User: The target is a PilZ domain-containing protein from Methylobacterium: MDEKRFSGRTDCFSAAHIVVEDTGRRLRCLVWNMSDTGALLEAGEDDAVPEAFTLLTAIDQTSRRCAVVRRTGARFGVVFVEG

The starting design is a 67-residue minibinder: NKRERKIRKTKRTMKRMEELTKKFIKKIERIASKDIKKYQKVLATHKDIVSFFMKQNQRKLQKLKAQ

Backbone model:
Amino acid sequence: MDEKRFSGRTDCFSAAHIVVEDTGRRLRCLVWNMSDTGALLEAGEDDAVPEAFTLLTAIDQTSRRCAVVRRTGARFGVVFVEG
Amino acid sequence: NKRERKIRKTKRTMKRMEELTKKFIKKIERIASKDIKKYQKVLATHKDIVSFFMKQNQRKLQKLKAQ
């Protein structure tokens, strides 16, 4: 009946880097879940995550432009943007 | 109480990271039979990042328990 359970499991947890475009600095990042339009991410407590950045996933070296849409504790939600 | 809730959440997060990492490693091992060196780099990156967050959580637990 519901045929989407495999995509949720395979994309729920992964490792990535946040690239701060002003400096080129790479921050360690957890991806707690991801959809076609956005993700729930977590960064280090001491890291300042900008409102917009590039997310680099390690497994396929895919880059995605991200805009922060909410912050809750150490986690934050992003949407993927074009451009 | 708020401190105890934070301790439980931190422990749960650490356990979840460990469980999800074990699943990730099994997935990569199953796929990697054709190109093990490529997937070894992916595993090393994953372990580095998870280790960073595990250490952060361990320090957070120590601070919370010392309050």
């Amino acid at each position: 009946m519901d045929e989407k359970r495999f995509s949720g499991r395979t994309d729920c947890f992964s490792a990535a880097h946040i690239v701060v475009e002003d400096t080129g600095r790479r921050l360690r990042c957890l991806v707690w879940n991801m959809s076609d339009t956005g993700a729930l991410l977590e960064a280090g407590e001491d890291d300042a995550v900008p409102e917009a950045f590039t997310l680099l996933t390690a497994i396929d070296q895919t880059s995605r432009r991200c805009a922060v849409v909410r912050r809750t504790g150490a986690r934050f939600g992003v949407v993927f943007v074009e451009g | 109480n708020k401190r105890e809730r934070k301790i439980r959440k931190t422990k749960r997060t650490m356990k979840r990271m460990e469980e999800l990492t074990k699943k990730f490693i099994k997935k990569i091992e199953r796929i990697a039979s054709k190109d093990i060196k490529k997937y070894q780099k992916v595993l090393a990156t994953h372990k580095d990042i998870v280790s960073f967050f595990m250490k952060q959580n361990q320090r957070k637990l120590q601070k919370l328990k010392a309050q």

How does it sit?

Advisor: The binder's first helix lies against target F13, L30 and W32. Its second runs from target loop residues A58 and I59, across the strands carrying A15 and R28, to the loop at G44 and E45. All structures and binding changes here are computed, with no measurement to confirm them.

User: What do F52D, F53I and Q56N do in the second helix?

Advisor: F52 touches target R28 and G44, F53 covers target R28 to L30 and E42 to G44, and Q56 hydrogen-bonds to target E45's backbone. The mutant is predicted to bind far worse. D52 pairs with R28 and N56 adds hydrogen bonds, but I53 covers less. Lost aromatic packing may outweigh the polar gains.

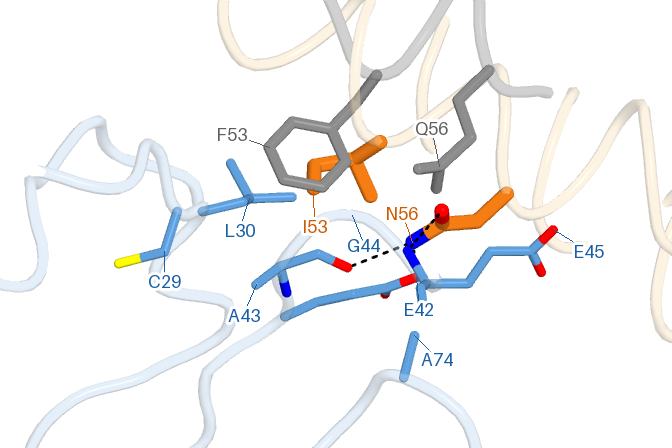
F53I and Q56N (old side chains gray, new orange) beside target L30, E42 and E45 (blue). Only one of the repeated predictions is pictured each time, with dashes for its possible hydrogen bonds; the text follows the consensus of the predictions, so the two can differ.

User: And I49S?

Advisor: I49 rests on target strand residues A15, A16, H17 and R28. The predicted effect is strongly negative. Serine only grazes target A15, R28 and L30, probably leaving a nonpolar space unfilled.

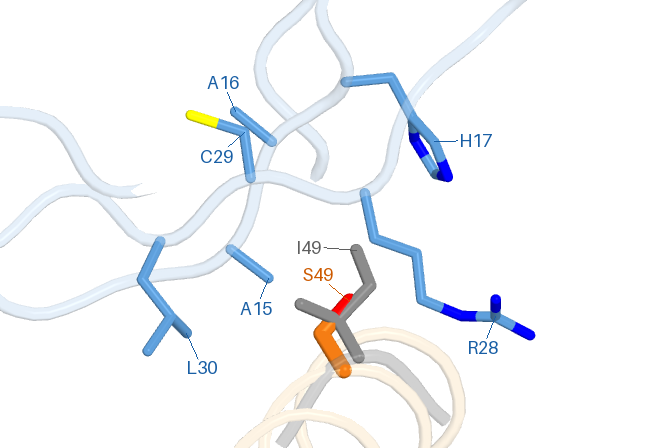
I49S near target A15, H17 and R28.

User: What about V50L, F53R and K60G?

Advisor: V50 meets target F13, F53 covers the patch around target L30, and K60 brushes target E45. Together the substitutions are computed to be highly unfavorable. No reliable binding arrangement emerges; burying arginine's charge is one possible cause.

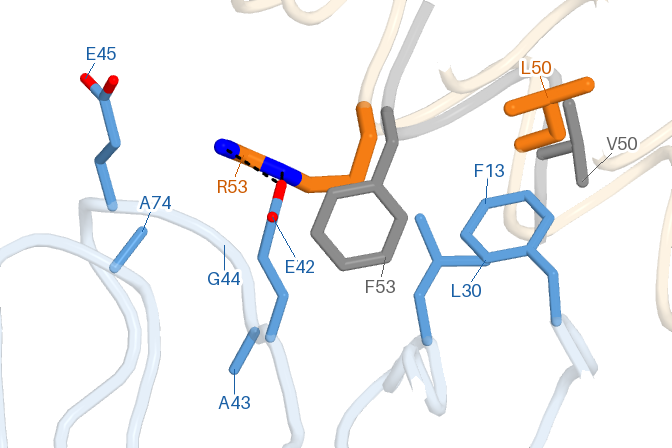
F53R and V50L near target F13, L30 and E42.

User: How does R16F fare in the first helix?

Advisor: R16 lies against target W32. This mutant is predicted to bind better and becomes the current lead. F16 keeps that contact and binder L20 joins it, suggesting better nonpolar packing around the tryptophan.

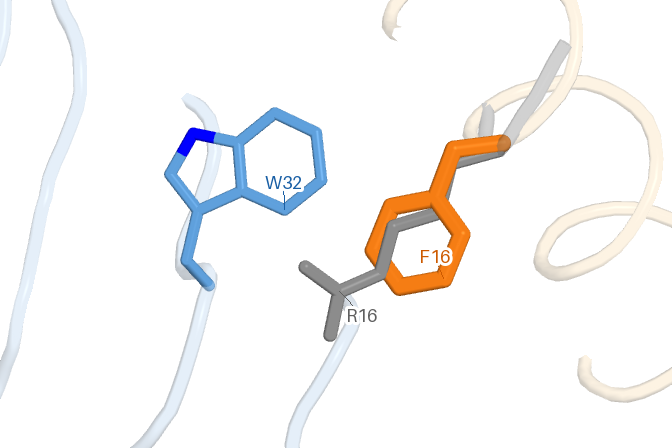
R16F beside target W32.

User: What about F16R with A32F?

Advisor: F16 touches target W32, while binder A32, also in the first helix, has no consistent partner. The predicted effect is positive, making this the current lead. R16 only skims W32, but F32 reaches target I59. Since A32F is now the sole difference from the start, it earns the credit, probably by adding hydrophobic contact with that loop.

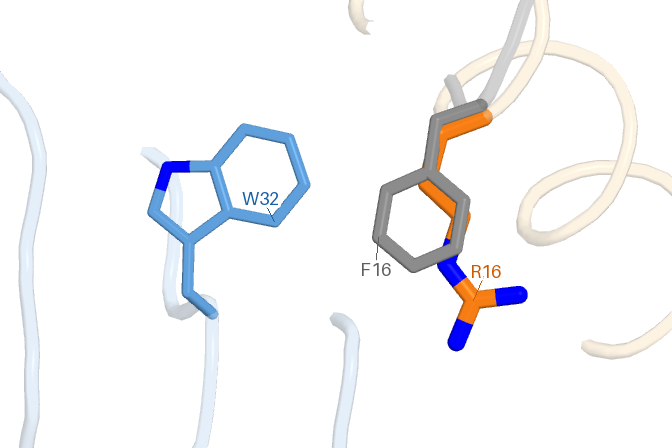
F16R beside target W32.

User: And K60R?

Advisor: K60 lightly contacts target E45. Predicted binding is essentially unchanged, so the current lead stays. R60 forms a salt bridge with E45, perhaps too exposed to water to add much.

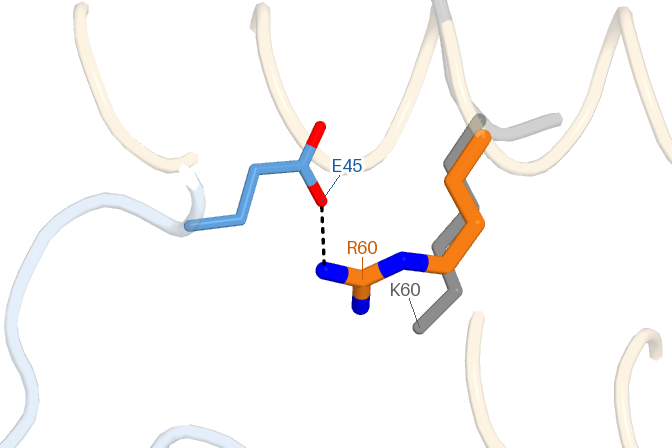
K60R beside target E45.

User: What does I49M do?

Advisor: I49 sits against target A15 to H17 and R28. Methionine is computed to be very unfavorable, with no dependable placement for the binder. Its longer, flexible chain may fit less well than compact, branched isoleucine.

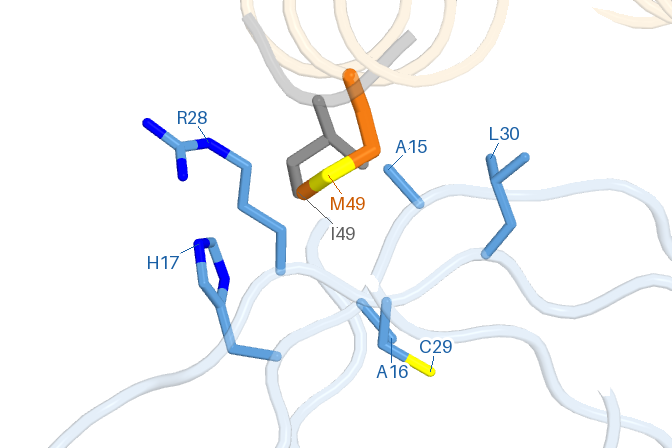
I49M near target A15, H17 and R28.

User: How about T13K, F24L and D48L?

Advisor: In the first helix, T13 touches target W32 and F24 target S14; in the second, D48 forms a salt bridge with target R28. The combination is computed to be favorable and becomes the current lead. K13 keeps W32 and pairs with target E42, L24 meets target F13 and S14, and L48 has no lasting contact. Binder H46 trades target F13 for A15 and A58. Leucine may fit the F13 loop better, though this mutant cannot separate the substitutions.

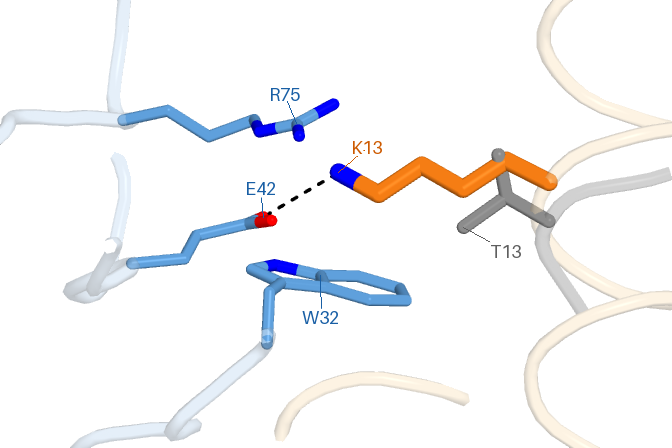
T13K near target W32, E42 and R75.

User: And I49Y?

Advisor: I49 now contacts target A15 and R28. Predicted binding is much worse, and the complex is uncertain. Tyrosine is probably too bulky against these strands.

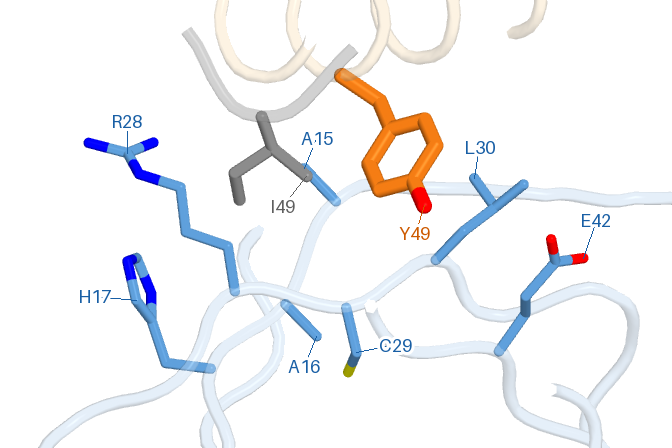
I49Y near target A15, R28 and L30.

User: What happens with K13T?

Advisor: K13 touches target W32 and bridges to target E42. The predicted effect is about neutral, and the current lead keeps K13. T13 retains W32, joined by binder R16, but loses the bridge. The earlier gain therefore probably comes from F24L, D48L or both.

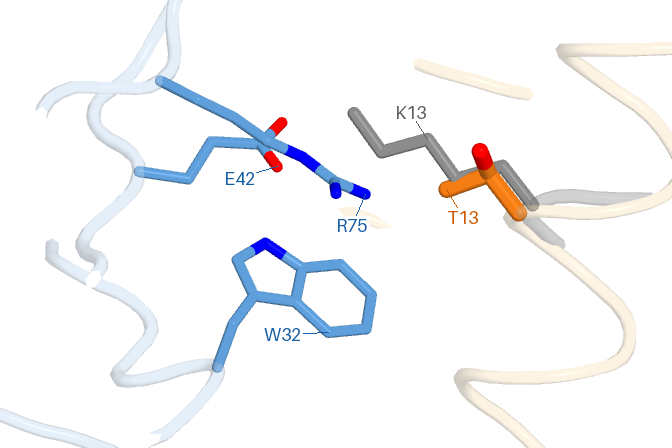
K13T near target W32, E42 and R75.

User: What about F52K and Q56F?

Advisor: F52 lies against target R28 and G44, and Q56 hydrogen-bonds to target E45's backbone. The pair is computed to be strongly unfavorable. The new contacts are uncertain, but lysine could repel R28, and phenylalanine's side chain cannot supply that hydrogen bond.

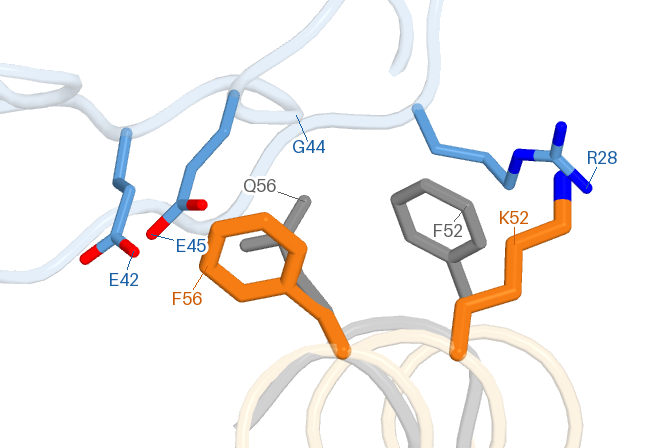
Q56F and F52K, overlaid on the earlier design's pose, near target R28, G44 and E45.

User: And V42F, I49L and Q56S?

Advisor: V42 touches target I59, I49 target A15 and R28, and Q56 target E45. This mutant is predicted to bind far worse and cannot be placed reliably. Crowding at position 42, altered branching at 49 or shorter reach at 56 could each contribute.

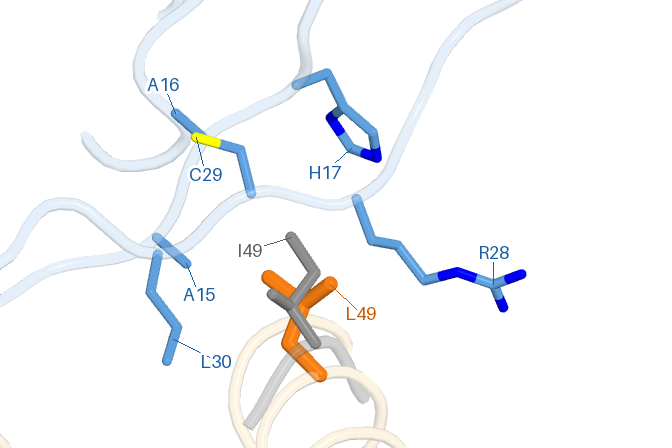
I49L, overlaid on the earlier design's pose, near target A15 and R28.

User: How do L24T and H46L fare?

Advisor: L24 meets target F13 and S14, while H46 sits among target S14, A15, A58 and I59. The predicted effect is sharply negative, leaving the binding geometry unresolved. Threonine may offer too little nonpolar surface, and leucine lacks histidine's flat, polar ring.

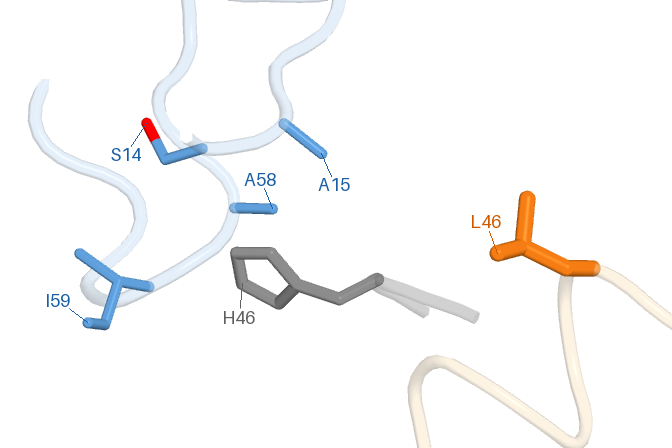
H46L, overlaid on the earlier design's pose, near target S14, A15, A58 and I59.

User: What about K13Y, F32M and H46W?

Advisor: K13 contacts target W32 and E42, F32 target I59, and H46 the target's S14 strand and A58 loop. Binding is predicted to be much worse, with no trustworthy arrangement. Tryptophan may overfill the histidine's site, though the other substitutions could share the blame.

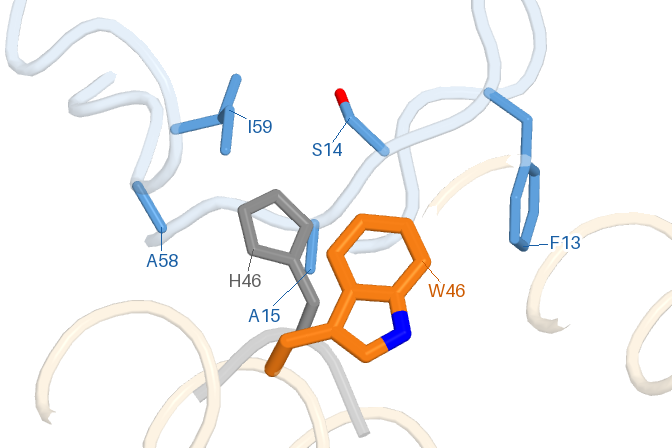
H46W near target F13, S14, A58 and I59.

User: And F53E?

Advisor: F53 spans target R28 to L30 and E42 to G44. Glutamate is computed to be highly unfavorable. No clear complex forms in the prediction, plausibly because broad ring packing gives way to a negative charge near E42.

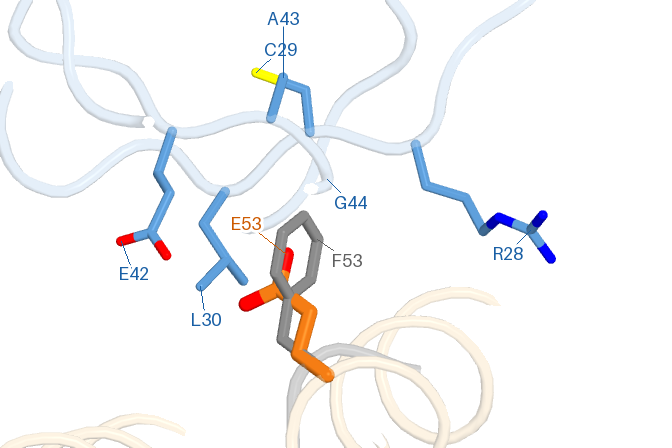
F53E, overlaid on the earlier design's pose, near target R28, L30 and E42.

User: What do L20M and L24E do?

Advisor: Both leucines touch target F13; L20 also reaches target W32, and L24 target S14. The predicted effect is strongly negative, and the binder's position is uncertain. A charge beside F13 may be costly, but methionine's share is unknown.

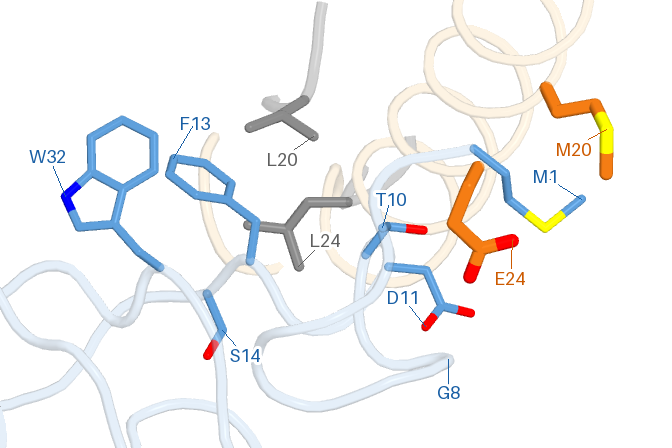
L20M and L24E, overlaid on the earlier design's pose, near target F13, S14 and W32.

User: Which design comes out best overall?

Advisor: The current lead, carrying T13K, F24L, A32F and D48L, is predicted to bind far better than the start, with a confidently modelled interface: NKRERKIRKTKRKMKRMEELTKKLIKKIERIFSKDIKKYQKVLATHKLIVSFFMKQNQRKLQKLKAQ

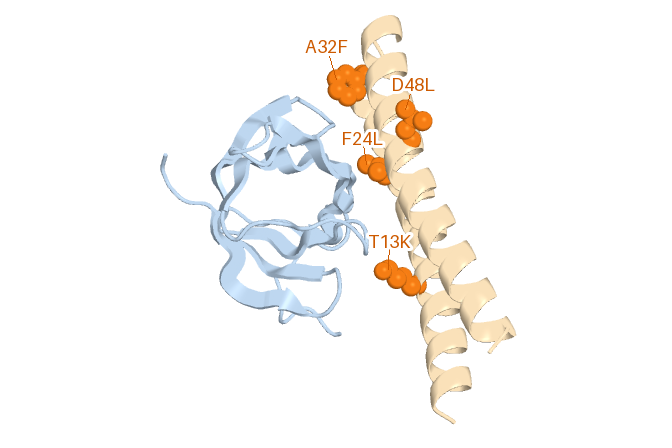
The final complex, with the target pale blue, the binder pale orange and side chains differing from the start as orange spheres.

User: What does this target want from a binder?

Advisor: On the second helix, the predictions favor isoleucine at 49 against target A15 and R28, and phenylalanine at 53 over the target's L30 patch. They also support keeping histidine at 46, an aromatic ring at 52 and hydrogen-bonding glutamine at 56, although those positions change only in combinations.

On the first helix, they favor phenylalanine at 32, joining binder V42 against target I59, and, less certainly, leucines at 20 and 24 around target F13. Added salt bridges from positions 13 and 60 bring little predicted benefit. The predictions argue most clearly against changing the size or shape of I49 and against putting charge where F53 sits.